Engineer: How does an antibody grip a surface where acidic and basic side chains sit side by side among hydrophobic ones? The target is a PepSY domain-containing protein from Thermotogota.

Target sequence: MLLLLALMSTYSLSLVREASIVLHLRLENTLKYITVESALKVLAFSRDHQKPVELELNGYLLKTYKDGNKWYIKIEKDGIREIYSE

Starting antibody Fv: VH: EVQLLESGGGLVQPGGSLRLSCAASGFPFSLSYMSWVRQAPGKGLEWVSSISAIEGRTYYADSVKGRFTISRDNSKNTLYLQMNSLRAEDTAVYYCARLRGLGIFIEDLEAVWGQGTTVTVSS VL: QAVLTQPASLSASPGASASLTCTLRSGNDIGEDSVYWYQQKPGSPPQYLLRYQNDEDKQQGSGVPSRFSGSKDASANAGILLISGLQSEDEADYYCMIDLSHRAVFGGGTKLTVL

Computed backbone of the complex, before any changes:
């Protein structure tokens, strides 16, 4: 269940969907893809509102932060970290 | 006022079980990522377990995985730690903690610690 | 596996400054993580002091005096807690923490003695 769907919907059609599954590997790849797409929208939300956000989505920890004049989002699961920027 | 109050500690023999509780008040508990942290006598802080708010995912330190189960009851604002197969090295003060903020409500909610409850595993 | 290393003890005189280090080992970059600091006095639970990500993203705990501050030393891959104008009440154990992939990682703690 995705708590933040309602809060993110004021910004866009950010989709947030319960991922149902077939095979665990296929689910993991799909959930990562959806998670990365959602993270880019969370990053845009943080930039537009100038407010850091922290949340969990599909087992990923998502955290935005500002460094210099740019916003970044860190996503993490199982010891693997990826960082994206605007 | 934000408060966390642990209970359920006590003396138990090796191999025994205990269930810890943590009553929370003063903040939106159902939206909070919650943790258990322990401290053995004379030792430092050791993270034990966490449970996420929204997805209810659970995470465990390797030292307790398979023996401890974290859970929550949002209707009672209560966090639990079921401890099974207890060992002498589990002897510690157990703290209930909110170590991180929530998504959009929070960015910078302060960490909060309970007073702790003591678990002693001894023959 | 990430490890935070803190010196076991540190002594300093009243009125002086203490610089408590928290070194992240294992190939992770401290620059990517907020460093949390906690104070613990004997017989009491830990208490939140502050969080430091960078100068634009930091938080002082409620009621924590401004003489407590955080920083990082990128060349040492370390977080730093600076306590200036040391007072006798600052004698305590100090722990750093980072949050990695839903796991909280604590340093071993530094016992600060003010004499």
């Amino acid at each position: 269940m995705l708590l933040l769907l309602a809060l993110m919907s004021t910004y866009s059609l950010s989709l947030v969907r319960e991922a149902s599954i077939v095979l665990h590997l296929r689910l993991e790849n799909t959930l990562k893809y959806i998670t990365v797409e959602s993270a880019l929208k969370v990053l845009a939300f943080s930039r537009d509102h100038q407010k850091p956000v922290e949340l969990e989505l599909n087992g990923y920890l998502l955290k935005t932060y500002k460094d210099g004049n740019k916003w970044y989002i860190k996503i993490e699961k199982d010891g693997i970290r990826e960082i994206y920027s605007e | 006022e934000v408060q966390l109050l642990e209970s359920g500690g006590g003396l138990v023999q090796p191999g025994g079980s205990l269930r810890l509780s943590c009553a929370a008040s003063g903040f939106p508990f159902s939206l909070s990522y919650m943790s258990w942290v322990r401290q053995a006598p004379g030792k430092g802080l050791e993270w034990v377990s966490s449970i996420s708010a929204i997805e209810g995912r659970t995470y465990y330190a390797d030292s307790v995985k398979g023996r401890f189960t974290i859970s929550r009851d949002n209707s009672k604002n209560t966090l639990y730690l079921q401890m099974n197969s207890l060992r002498a090295e589990d002897t510690a003060v157990y703290y209930c903690a909110r170590l991180r903020g929530l998504g959009i409500f929070i960015e910078d909610l302060e960490a909060v610690w309970g007073q702790g409850t003591t678990v002693t595993v001894s023959s | 596996q990430a490890v935070l290393t803190q010196p076991a003890s540190l002594s300093a005189s009243p009125g002086a400054s203490a610089s408590l280090t928290c070194t992240l080992r294992s190939g992770n970059d401290i620059g990517e993580d907020s460093v949390y600091w906690y104070q613990q006095k004997p017989g009491s639970p830990p208490q939140y002091l502050l969080r430091y990500q960078n100068d634009e993203d930091k938080q002082q705990g409620s009621g924590v005096p401004s003489r407590f501050s955080g920083s990082k030393d990128a060349s040492a891959n370390a977080g730093i807690l600076l306590i200036s104008g040391l007072q006798s009440e600052d004698e305590a154990d100090y722990y750093c923490m980072i949050d990695l992939s839903h796991r909280a990682v604590f340093g071993g703690g530094t016992k600060l003695t003010v004499l």

Analyst: It has to complement one charge without crowding its neighbor, while compensating for the water that polar groups shed. The structures and effects on binding here are computational predictions, not experimental measurements. Numbering runs sequentially along each chain.

Engineer: What does light N54S do in CDR-L2?

Analyst: The starting design has no reliable pose, so the asparagine's contacts are unknown. The mutation is expected to enhance affinity greatly, and this becomes the current lead. Serine hydrogen-bonds to the backbone of target K66 and rests against target D67. A small polar group probably suits this close approach.

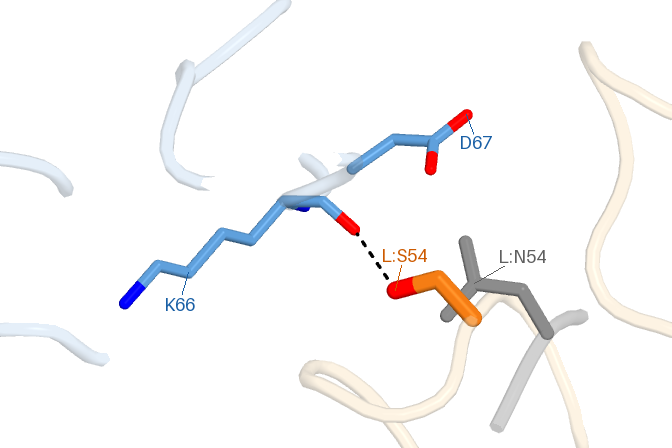
Light N54S beside target K66 and D67, with the old side chain gray, the new one orange and target residues blue. The close-ups each come from a single predicted structure, whose polar contacts are dashed; the text goes by what most predictions agree on, which may be fewer bonds.

Engineer: And heavy E107F + light I30V?

Analyst: Heavy E107, in CDR-H3, forms a salt bridge with target K51; light I30, in CDR-L1, has no consistent contact. Predicted affinity is about unchanged, so neither mutation is kept. Phenylalanine lies against target F45 and K51, perhaps trading the bridge for comparable packing, while valine finds no lasting partner.

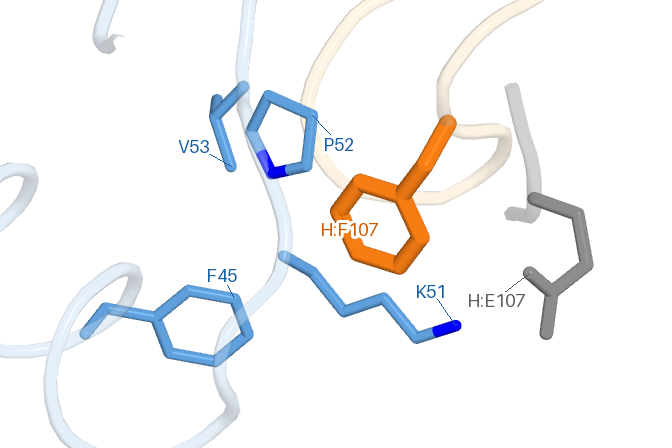
Heavy E107F with target F45, K51, P52 and V53.

Engineer: What about light D57F + D99F?

Analyst: Light D57, in CDR-L2, contacts target Y65 and K66 and hydrogen-bonds to the latter's backbone. Light D99, in CDR-L3, grazes target K63, K74, E76 and R81. The pair is computed to be strongly unfavorable. No reliable pose emerges; two bulky rings may be poor substitutes for acids near so many basic residues.

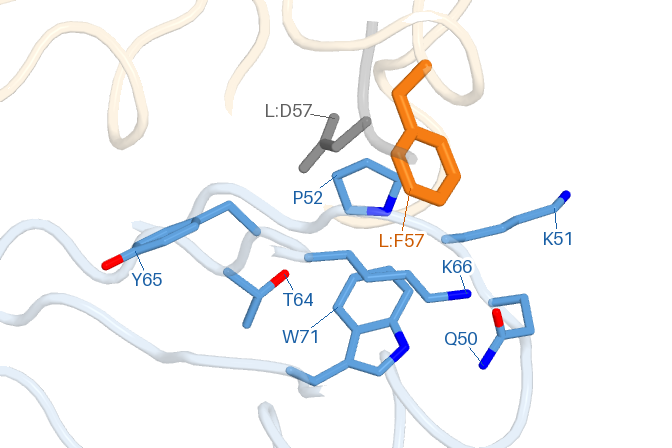
Light D57F with target Q50, P52, Y65, K66 and W71.

Engineer: Suppose light D57F comes alone?

Analyst: The aspartate starts with the same contacts to target Y65 and K66. The predicted effect is negative, though less severe. The ring meets target Q50, P52, K66 and W71, but the backbone hydrogen bond disappears and the pose shifts. Light D33 loses its bridge to target R81, while light E32 gains one to target K74. Light D57 seems to help position its chain.

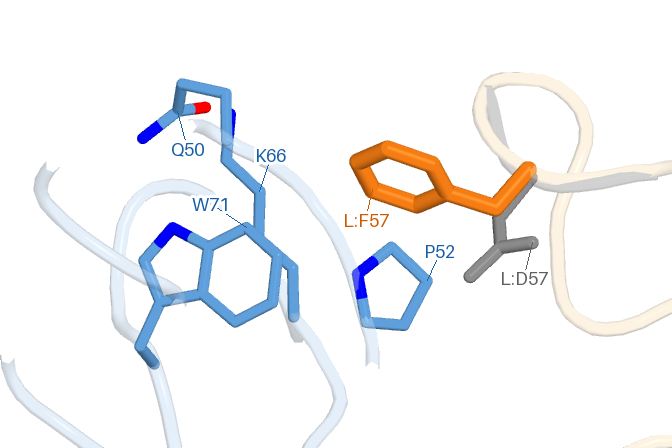
Light D57F near target Q50, P52, K66 and W71, with the old binder overlaid on the new pose.

Engineer: And light D57F + D99N?

Analyst: These replace the same backbone-binding and grazing aspartates, and are expected to reduce affinity sharply. The ring finds the same partners, asparagine just brushes target K63, and in the shifted pose light E32 loses its backbone hydrogen bond to target K74 and its packing against target R81 and I83. Light D99N apparently adds a cost in this particular combination.

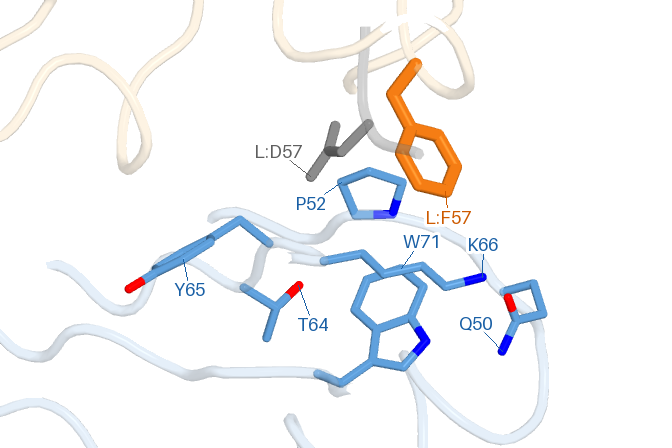
Light D57F among target Q50, P52, T64, Y65, K66 and W71.

Engineer: How does light L100V fare in CDR-L3?

Analyst: Leucine only skims target E76 and R81. The predicted effect is neutral, and the current lead stands. Valine skims the same pair, and heavy I104 gains contact with target F45. Leucine probably contributes little that shortening could remove.

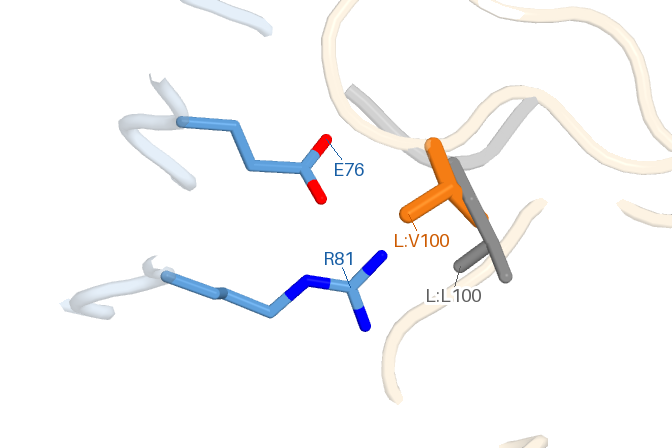
Light L100V beside target E76 and R81.

Engineer: What happens with heavy Y59H + light D33E?

Analyst: Heavy Y59, in CDR-H2, hydrogen-bonds to target E56; light D33, in CDR-L1, forms salt bridges with target K74 and R81. The design is computed to be unfavorable. Both replacements preserve those interactions, but hydrogen bonds from heavy S52 to target E56 and light Y36 to target K63 vanish. Altered reach may disturb the surroundings, though neither mutation can be singled out.

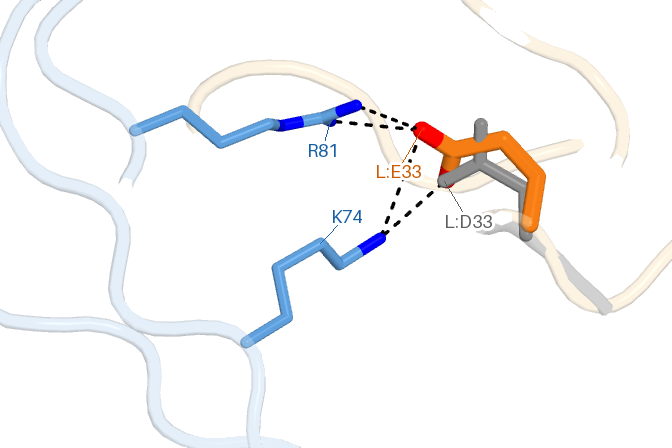
Light D33E with target K74 and R81, the old binder overlaid on the new pose.

Engineer: What about heavy G103D + light S54R?

Analyst: Heavy G103, in CDR-H3, brushes target P52, V53 and E54, while light S54 holds the backbone of target K66 and touches target D67. The pair is expected to reduce affinity greatly. Without a dependable pose there are no new contacts to read. Aspartate might repel target E54, arginine might crowd the backbone that serine reaches, or both may contribute.

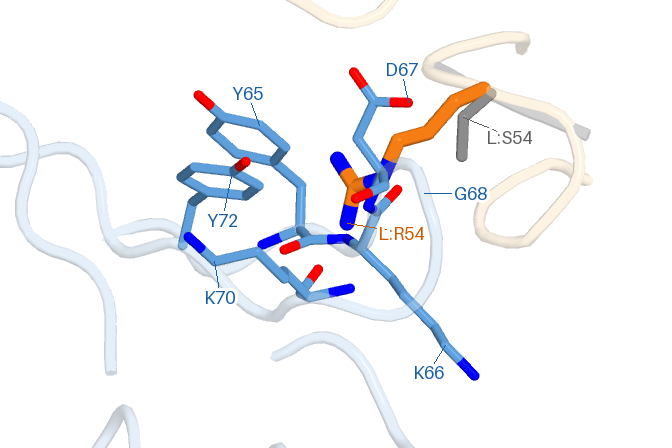
Light S54R near target Y65, K66, D67 and G68, with the variant overlaid on the earlier design's pose.

Engineer: And light E32W, in CDR-L1?

Analyst: Glutamate makes a backbone hydrogen bond to target K74, lies against target R81 and I83, and pairs with that arginine's charge. The mutation is expected to reduce affinity. Tryptophan retains everything but the salt bridge, and light D33 now sits near the similarly charged target E76. Charge appears to matter here beyond packing.

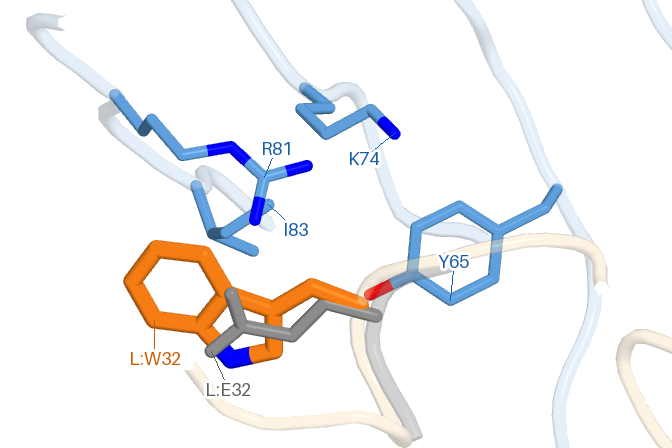
Light E32W with target Y65, K74, R81 and I83.

Engineer: What does light L100F do?

Analyst: This again replaces the leucine skimming target E76 and R81. Computed affinity hardly moves, so leucine stays. Phenylalanine settles against target G79 and R81 without evident benefit, suggesting a position tolerant of hydrophobic groups of different sizes.

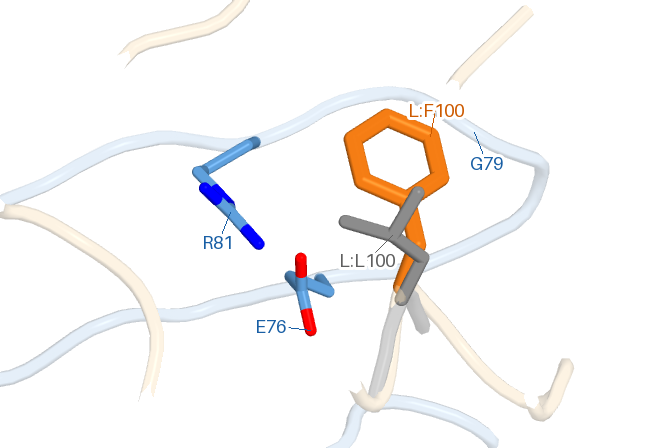
Light L100F with target E76, G79 and R81.

Engineer: How does light S54F compare?

Analyst: Serine holds the backbone of target K66 and touches target D67. The predicted effect is strongly negative, with no dependable pose. Phenylalanine lacks the hydroxyl and is probably too large. Asparagine and arginine at this position also occur in designs without a reliable pose, consistent with limited room.

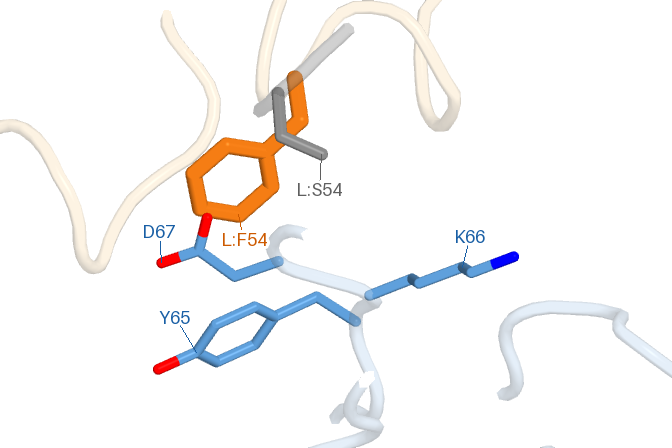
Light S54F beside target Y65, K66 and D67.

Engineer: And light E56S + H102T?

Analyst: Light E56, in CDR-L2, touches target K66 and hydrogen-bonds to the backbone of target G68, but lies near another acid, target D67. Light H102, in CDR-L3, rests on target E56 and L61 and bonds to the backbone of target G59. The combination is computed to be unfavorable. Serine keeps both contacts without the repulsion, whereas threonine gives up the histidine's partners and merely grazes target D78. The pose shifts, bringing heavy R100 near the likewise positive target K63. Losing the histidine is the likelier cause, though it is not isolated.

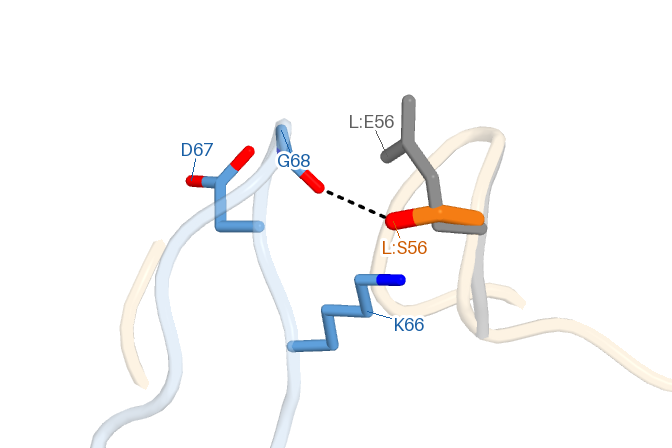
Light E56S with target K66, D67 and G68, the old binder overlaid on the new pose.

Engineer: What happens with heavy E107D + light D99N?

Analyst: Heavy E107 bridges to target K51, and light D99 grazes target K63, K74, E76 and R81. The predicted effect is positive, and both mutations join the current lead. The shorter aspartate gives up the bridge and just brushes target P52; asparagine skims target R81. Heavy F105 now lies against target F45, H49 and K51, which may outweigh that loss and those of the contacts from heavy R100 to target E54 and light Y36 to target K63. Neither mutation earns sole credit, and since light D99N seems costly alongside light D57F, its effect may depend on context.

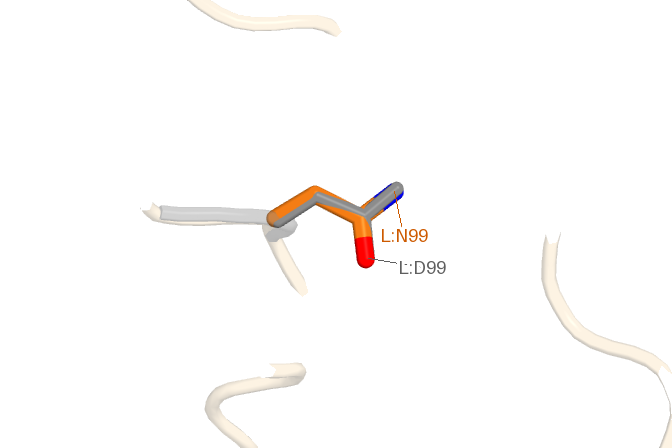
Light D99N with the old binder overlaid on the new pose and no target residue near enough to draw.

Engineer: How does light D33Y fare?

Analyst: The aspartate pairs with both target K74 and R81. Replacing it is computed to be strongly unfavorable, and no trustworthy pose remains. Tyrosine is neutral and bulky, so it probably forfeits both salt bridges while crowding the site. Even glutamate here belongs to a design with lower predicted affinity, so length may count as well as charge.

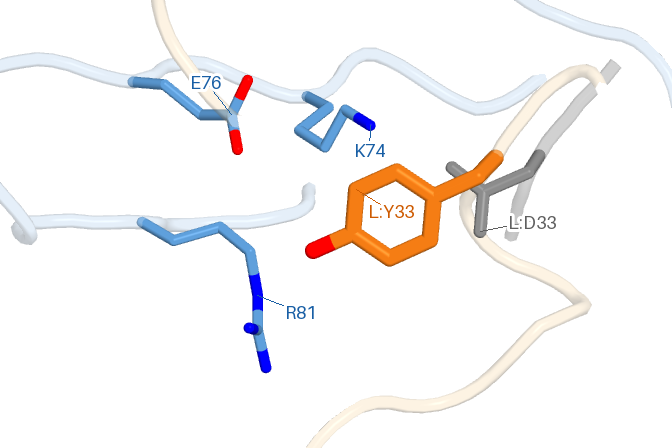
Light D33Y beside target K74, E76 and R81.

Engineer: And light S34D + E56S?

Analyst: Light S34, in CDR-L1, hydrogen-bonds to target K63. Light E56 touches target K66 and G68, bonds to the latter's backbone and still neighbors target D67. The pair is expected to enhance affinity and becomes the current lead. Aspartate turns the hydrogen bond into a salt bridge, while serine keeps the backbone bond without the acid-to-acid approach. Heavy I106 gains contact with target K63, and light D57 loses touch with target Y65. Both charge changes plausibly help, but their shares cannot be separated.

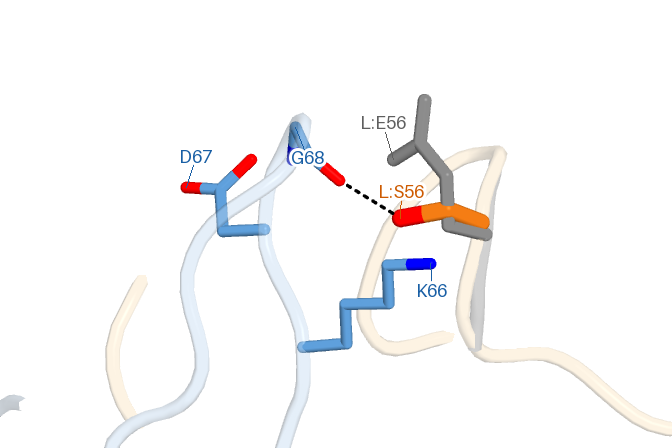
Light E56S beside target K66, D67 and G68.

Engineer: Which design comes out best overall?

Analyst: The one carrying heavy E107D and light S34D + N54S + E56S + D99N. Its interface is modeled with confidence, and its predicted affinity is far above that of the start.

Final sequence: VH: EVQLLESGGGLVQPGGSLRLSCAASGFPFSLSYMSWVRQAPGKGLEWVSSISAIEGRTYYADSVKGRFTISRDNSKNTLYLQMNSLRAEDTAVYYCARLRGLGIFIDDLEAVWGQGTTVTVSS VL: QAVLTQPASLSASPGASASLTCTLRSGNDIGEDDVYWYQQKPGSPPQYLLRYQSDSDKQQGSGVPSRFSGSKDASANAGILLISGLQSEDEADYYCMINLSHRAVFGGGTKLTVL

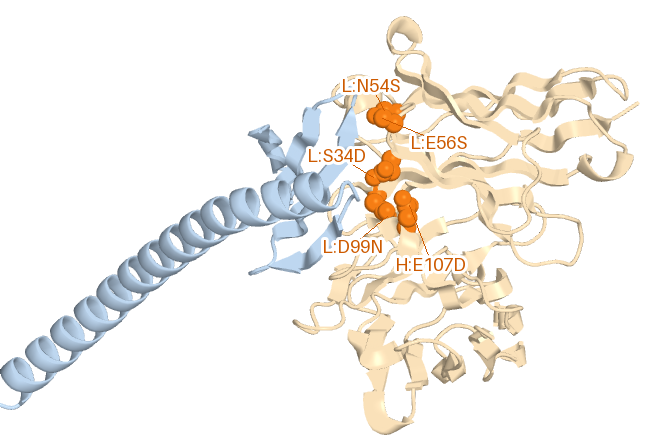
The whole final complex, target pale blue and binder pale orange, with side chains that differ from the start as orange spheres.

Engineer: So what does this target want from a binder?

Analyst: The predictions favor acids in CDR-L1 facing the target's basic strand residues: light E32 at target R81, light D33 at target K74 and R81, and light D34 at target K63. In CDR-L2 they favor short polar side chains that reach the backbone, with light S54 and D57 at target K66 and a neutral light S56 at target G68.

CDR-H3 supplies much of the modeled hydrophobic packing, with heavy F105 against the helical target F45 and H49, and heavy L102 and I106 along the strands. Heavy G103 and I106 pair with the target's backbone, and heavy R100 bridges to target E54. Target E56 takes hydrogen bonds from heavy S52, heavy Y59 and light H102.

The predictions argue against bulk at light 54, aromatic replacements for the acids at light 32, 33 and 57, and probably an acid beside target D67. Extra packing at light 100 or heavy 107 brings no evident gain.